# Mutations in a minibinder against an excisionase-family protein

Target sequence: MNIDDTFQPERVFTTTQLAEALQISNNQVTTLAQRDNWPHMKVGNRLRFTETHVKEIYELLKAPETRPTEPRRKVGSRSRQSRATY

Starting binder sequence: SSAEVVAKLAIALEMVRRMIREDRDRIAAAGGEDEPPNPGGEEGALSNRELLREFERTERRIERQLAAARA

Predicted complex (target, then binder):
Amino acid sequence: MNIDDTFQPERVFTTTQLAEALQISNNQVTTLAQRDNWPHMKVGNRLRFTETHVKEIYELLKAPETRPTEPRRKVGSRSRQSRATY
Amino acid sequence: SSAEVVAKLAIALEMVRRMIREDRDRIAAAGGEDEPPNPGGEEGALSNRELLREFERTERRIERQLAAARA
Repeated sequence: MNIDDTFQPERVFTTTQLAEALQISNNQVTTLAQRDNWPHMKVGNRLRFTETHVKEIYELLKAPETRPTEPRRKVGSRSRQSRATY
Repeated sequence: SSAEVVAKLAIALEMVRRMIREDRDRIAAAGGEDEPPNPGGEEGALSNRELLREFERTERRIERQLAAARA
């Protein structure tokens, strides 16, 4: 009996679902995910997040510090790239 | 439940406050200039200033919700 009763995995979340979980807007999720390179996948042009991605994002957001995490990597070119940054 | 609601709101508040701090740092590092919308964002892309403003509104909303849940 393998009818269409096959459940679809709920391990893929939309930006709306992630926004609800984080208590922010959909546009904030989309902006942050691209700016900060949150783990994601794309289905067509739409961002999707697996359960693993969501867990990783939560861990990033729960981390005690984000300022002195790595060698000062920044979005865009900063005047203080005194290390082997990109 | 009230205790579960308080816990979720507290986590969300901490995350929003971190996002506010990071966004303020990015704006300061850019000399106060606002970055253009992301290339992947169509009508909903937010500049860093718009993002900060939305986070500040979110922070105030969550603070009110948390105070209400604790009262």

The target is an excisionase-family DNA binding domain-containing protein from Micrococcaceae, or one domain of it. The site is mostly helical, combining hydrophobic target residues (Leu22, Ile24, Leu32, Tyr58, Leu61) with polar ones (Gln23, Asn27, Gln28, Thr31) and the charged pair Arg35 and Asp36. The 71-residue binder meets it with two helices and their connecting loop.

Every structure and binding outcome described here is computed rather than measured. Each mutant is built on and compared with the current lead, initially the starting binder.

## Asn38Tyr/Asn48Glu/Glu54Tyr

Binder loop residue Asn38 rests against target Gln34. In helix 2, Asn48 grazes target Arg35, while Glu54 hydrogen-bonds to target Ser25 and contacts Gln28. Predicted binding is far weaker, and the mutant cannot be placed reliably. The bulky rings may suit these polar surroundings poorly, but no single mutation can be blamed.

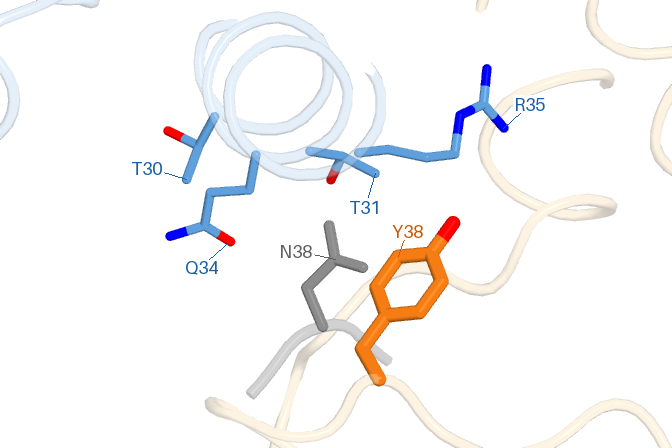
Asn38Tyr overlaid on the lead's pose near target Gln34 and Arg35, with the old side chain gray, the new one orange and target residues blue. These views use one predicted model apiece and draw its polar contacts as dashes; some don't hold up in repeat predictions, and the text doesn't count them.

## Asp25Asn

Asp25, in binder helix 1, only brushes target Arg67. Predicted binding is essentially unchanged, and the mutation is not kept. Asn25 has no lasting target contact, although binder Leu46 gains packing against target Thr31. The charge at this position appears dispensable.

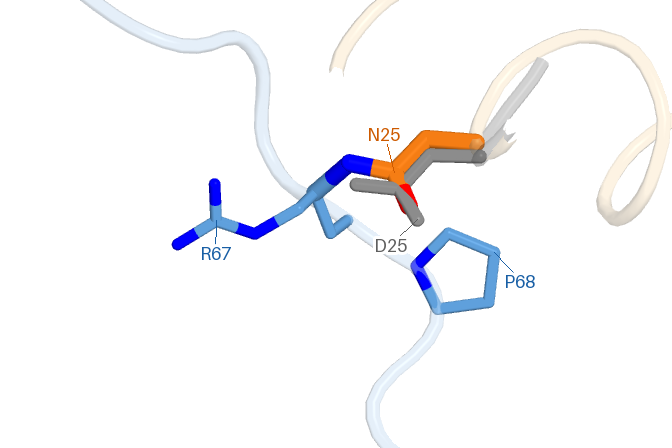
Asp25Asn near target Arg67 and Pro68, with the earlier binder overlaid on the mutant's pose.

## Met19Ser/Glu22Asn/Arg26Glu

In helix 1, Met19 contacts target Leu61, Glu22 hydrogen-bonds to target Thr66, and Arg26 forms a salt bridge with target Asp36. The predicted effect is negative, with no dependable binding geometry. Loss of hydrophobic bulk and loss of the salt bridge could both contribute.

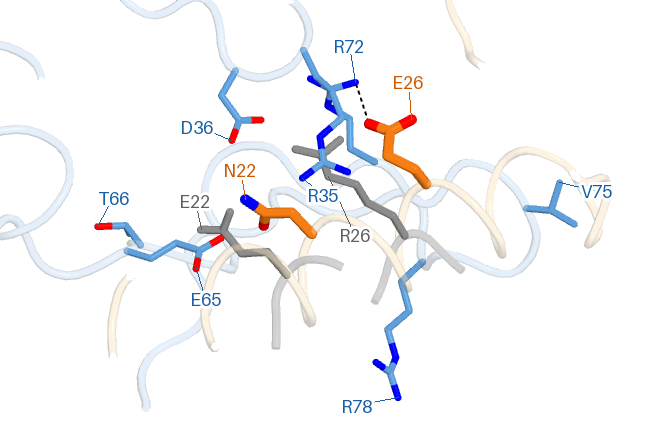
Arg26Glu and Glu22Asn with target Arg35, Asp36, Glu65 and Thr66.

## Arg61His

Arg61, in helix 2, hydrogen-bonds to both the backbone and the side chain of target Gln23. The mutant is predicted to bind more weakly. Its placement is uncertain, but histidine plausibly lacks the reach to make the same bonds.

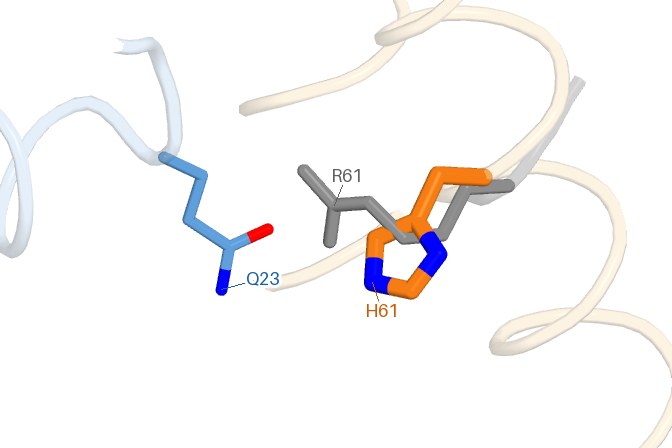
Arg61His beside target Gln23.

## Met15Phe/Arg26Glu/Ala30Arg

Along helix 1, Met15 lies against target Tyr58 and Leu61, Arg26 pairs with target Asp36, and Ala30 has no regular partner. The calculation strongly disfavors this combination and yields no trustworthy complex. A rigid ring replacing flexible methionine may compound the charge reversal, though Ala30Arg could also matter.

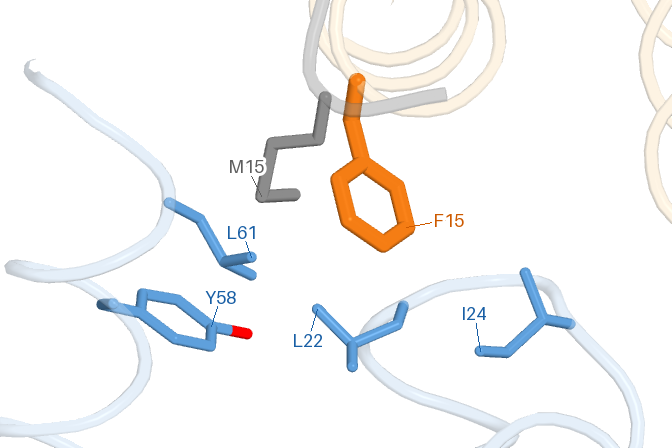
Met15Phe among target Leu22, Ile24, Tyr58 and Leu61.

## Arg61Phe

Phenylalanine replaces the helix 2 arginine that bonds to target Gln23. Predicted binding is weaker, and the docking is ill defined. The phenyl ring cannot donate these hydrogen bonds, and together with Arg61His this suggests a need for a long donor.

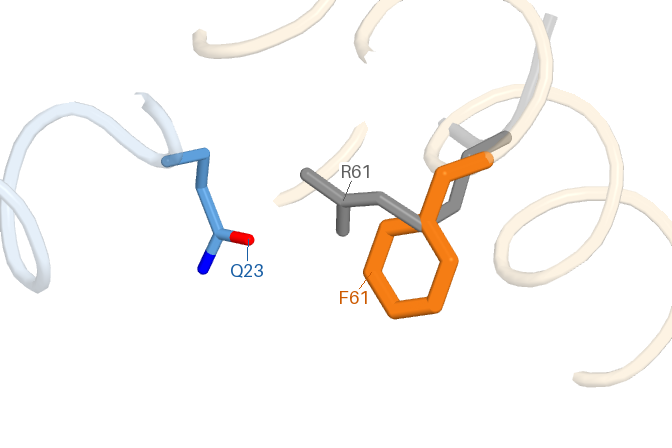
Arg61Phe beside target Gln23.

## Arg21Val/Glu22Pro/Glu54Leu

Arg21 and Glu22 of helix 1 sit near like charges, target Arg67 and Asp36 respectively. Binder Glu22 also bonds to target Thr66, and binder Glu54 to target Ser25. The predicted effect is strongly negative, leaving no credible pose. Proline may distort the helix and leucine cannot keep the serine bond, which could outweigh any relief of repulsion.

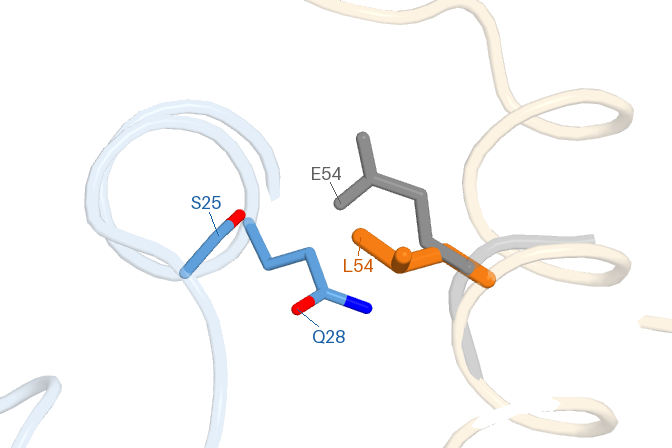
Glu54Leu overlaid on the lead's pose, with target Ser25 and Gln28.

## Glu22Ile/Asp25Thr/Leu46Gly

In helix 1, Glu22 contacts target Thr66 and Asp25 skims target Arg67. Loop residue Leu46 lies against target Asn27 and Gln28, its backbone bonded to Thr31. This mutant is disfavored by the calculation, and its contacts are unresolved. Glycine may cost packing and loosen the loop, but its effect is not isolated.

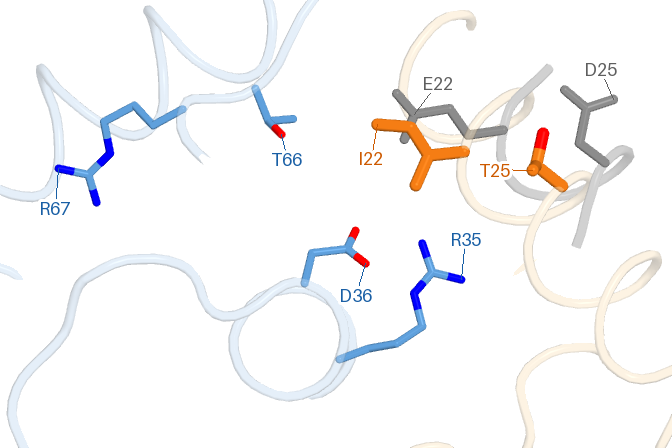
Glu22Ile and Asp25Thr with target Arg35, Asp36, Thr66 and Arg67.

## Arg26Glu

Arg26 of helix 1 pairs with target Asp36 while leaning on the like-charged target Arg35. With this reversal alone, predicted binding is weaker and no clear pose emerges. Glutamate could in principle attract target Arg35, but trading the Asp36 salt bridge for repulsion probably costs more.

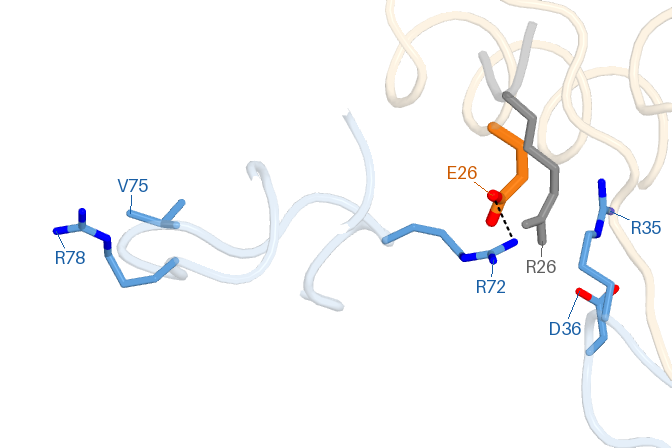
Arg26Glu with target residues including Arg35 and Asp36.

## Arg18Lys

Arg18, in helix 1, hydrogen-bonds to the target backbone at Leu60, Leu61 and Ala63. The predicted effect is about neutral, so the current lead stands. The binder shifts, and Lys18 makes only glancing contact with those residues. A long cationic side chain may suffice near the carbonyls at this target helix's end.

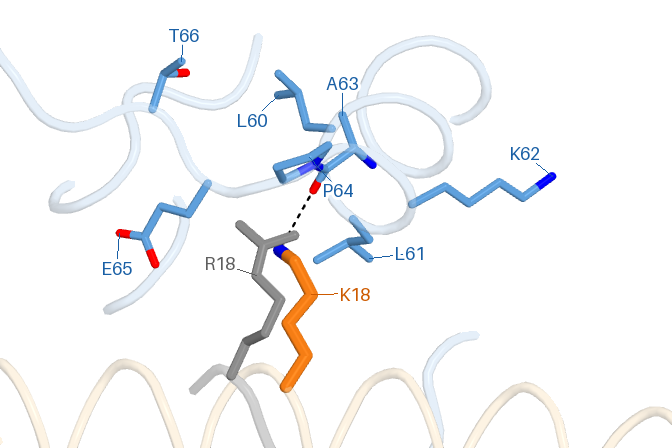
Arg18Lys beside the target segment from Leu60 to Thr66.

## Arg18Val

Valine replaces the same arginine facing the target backbone. The mutant is predicted to bind more weakly and finds no convincing position. Unlike lysine, valine offers neither length nor charge, and it suits helices less well, any of which may explain the difference.

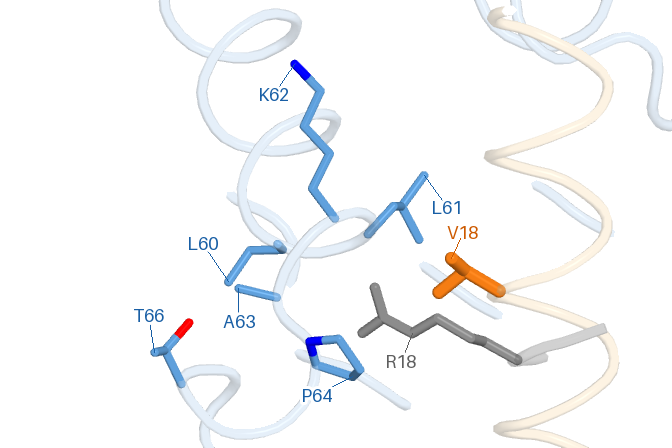
Arg18Val near target Leu60, Leu61 and Ala63.

## Phe55Leu

Phe55, in helix 2, presses against target Ile24, Gln28 and Leu32. Predicted binding is far stronger, and this mutant becomes the current lead. Leu55 retains packing only with target Gln28, which also gains a backbone hydrogen bond involving binder Glu54. The contacts alone hardly explain so large a gain, but a smaller side chain may let the helix seat better.

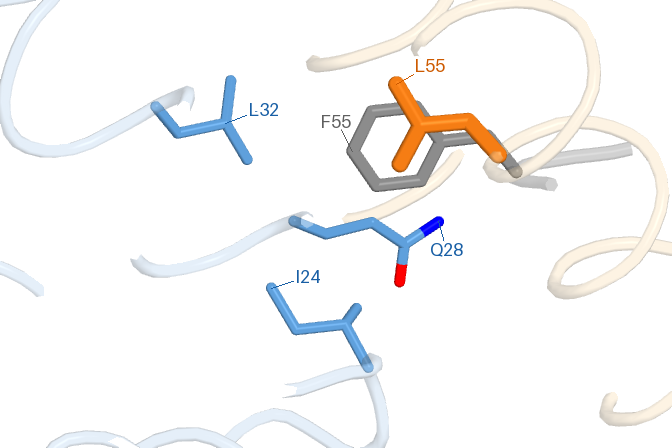
Phe55Leu with target Ile24, Gln28 and Leu32.

## Thr58His

Thr58, a turn further along helix 2, contacts target Ile24. The calculation strongly disfavors histidine here and gives no reliable arrangement. The ring may be too large for the space.

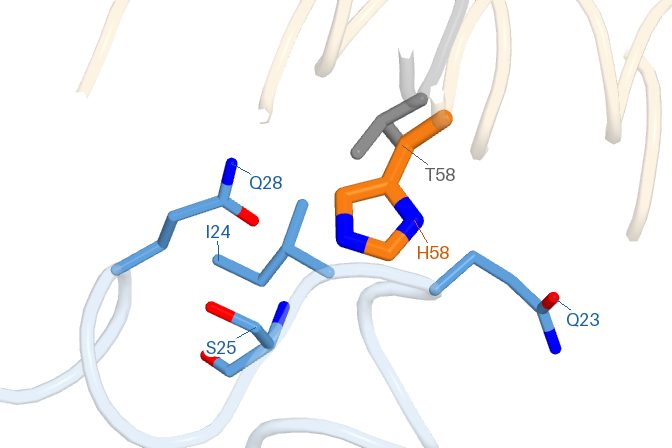
Thr58His with target Gln23, Ile24, Ser25 and Gln28.

## Arg18Leu/Pro36Asp/Asn48Asp

In the current lead, Arg18 bonds to the backbone of target Leu60 and Leu61, loop residue Pro36 has no persistent contact, and Asn48 bonds to target Arg35. The predicted effect is negative.

In a shifted pose, Leu18 touches target Leu61 and Lys62, binder Asp48 forms a salt bridge with target Arg35, and binder Asp36 stays free. Binder Met19 trades target Ile24 for Leu22 and Trp38, while binder Ala12 and Met15 lose target Gln23 and Leu61 respectively. Losing the cation at position 18 is a plausible cause, consistent with Arg18Val, though not isolated here.

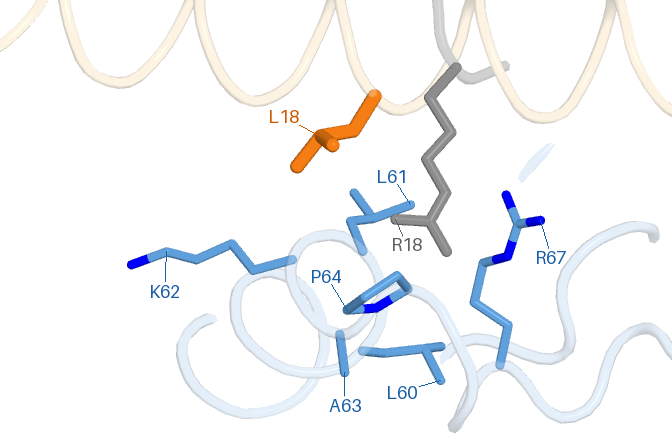
Arg18Leu near target Leu60, Leu61, Lys62 and Arg67.

## Thr58Asn

Asparagine replaces the helix 2 threonine resting on target Ile24. The mutant is predicted to bind much more tightly and is carried forward as the current lead. Asn58 keeps that packing and hydrogen-bonds to target Gln28, whose backbone bond involving binder Glu54 disappears. Binder Arg18 gains a salt bridge with target Glu65, and binder Met19 reaches target Leu22. A compact amide probably supplies a polar partner where histidine does not fit.

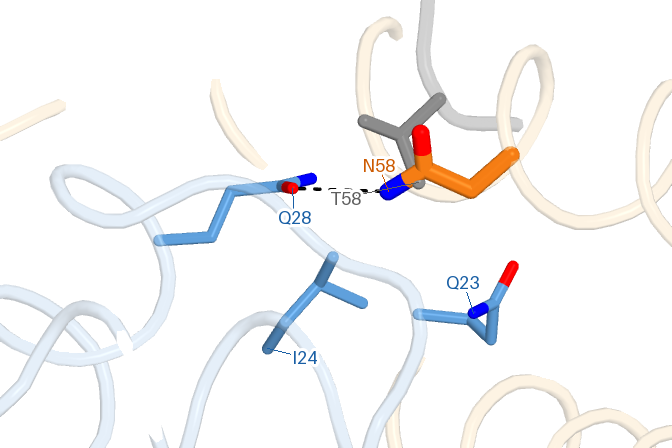
Thr58Asn with target Gln23, Ile24 and Gln28.

## Gly40Asp/Ala45Asn/Gln65Ala

In the binder loop, Gly40 has no stable partner and Ala45 lightly touches target Thr31. Gln65 of helix 2 just reaches target Gln23. The calculation favors this mutant, making it the current lead.

Asn45 hydrogen-bonds to target Asn27, while binder Asp40 and Ala65 make no sustained contact. Binder Pro37 and Glu43 gain packing against target Gln34 and Thr30 respectively, and the Leu46 backbone loses its bond to target Thr31. A better-seated loop may be responsible, but the credit belongs to the set.

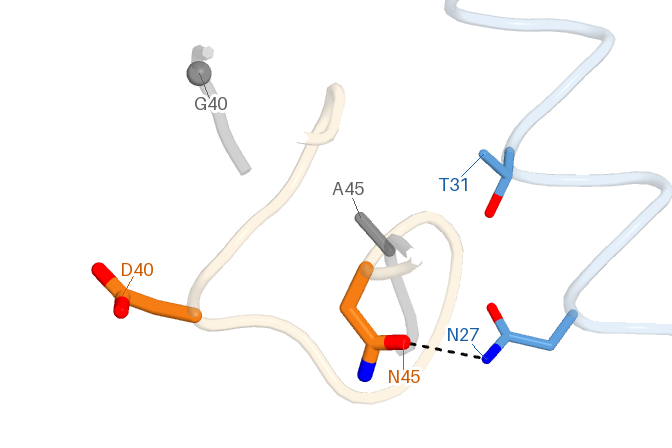
Ala45Asn and Gly40Asp with target Asn27 and Thr31.

## Ile11Phe/Gly44His/Leu55His

Ile11 of helix 1 contacts target Tyr58, the loop backbone at Gly44 bonds to target Asn27, and Leu55 now only grazes target Ile24 and Gln28. Predicted binding is weaker, so the current lead is retained.

Phe11 still meets target Tyr58. His44 lies against target Thr30 and Thr31 and bonds to Gln34, while His55 bonds to target Gln28 and touches Leu32. Binder Leu51 also gains packing. However, binder Arg18 and Asn45 lose their bonds to target Leu60 and Asn27 respectively, and Pro37 leaves target Gln34. The added rings may displace interactions worth more than those they create.

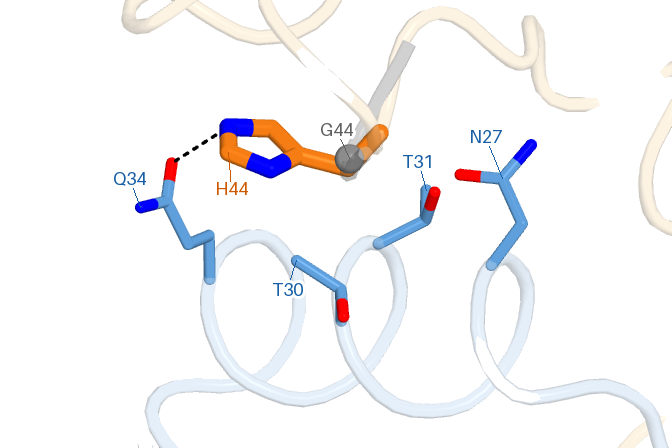
Gly44His with target Asn27, Thr30, Thr31 and Gln34.

## The resulting design and the target's preferences

The best design overall carries Gly40Asp/Ala45Asn/Phe55Leu/Thr58Asn/Gln65Ala. It is predicted to bind far more tightly than the starting binder, with a confidently modelled interface.

Final binder sequence: SSAEVVAKLAIALEMVRRMIREDRDRIAAAGGEDEPPNPDGEEGNLSNRELLRELERNERRIERALAAARA

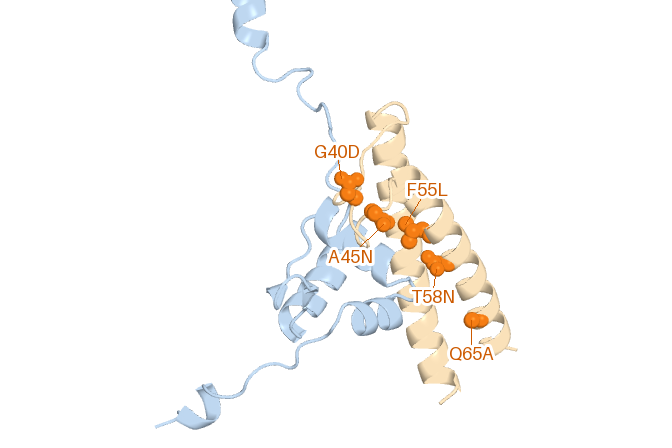
The whole final complex, with the target pale blue, the binder pale orange and side chains that differ from the start as orange spheres.

On helix 1, the predictions favor a long cation at position 18, facing the target backbone around Leu60 to Ala63, and arginine at 26, paired with target Asp36. Binder Met15 and Met19 cover the hydrophobic patch around target Leu22 and Leu61, although neither is varied alone.

On helix 2, they favor leucine over phenylalanine at 55, a compact amide at 58 for target Ile24 and Gln28, and arginine at 61 for target Gln23. In the loop, Gly44, Asn45 and Leu46 appear to suit the surface around target Asn27, on the evidence of combined mutations only.

The predictions disfavor charge reversal at binder position 26, valine at 18, and histidine at 58, as well as histidine or phenylalanine at 61. Combinations that add bulky rings or put proline in helix 1 also fare poorly, and new contacts do not by themselves ensure stronger predicted binding.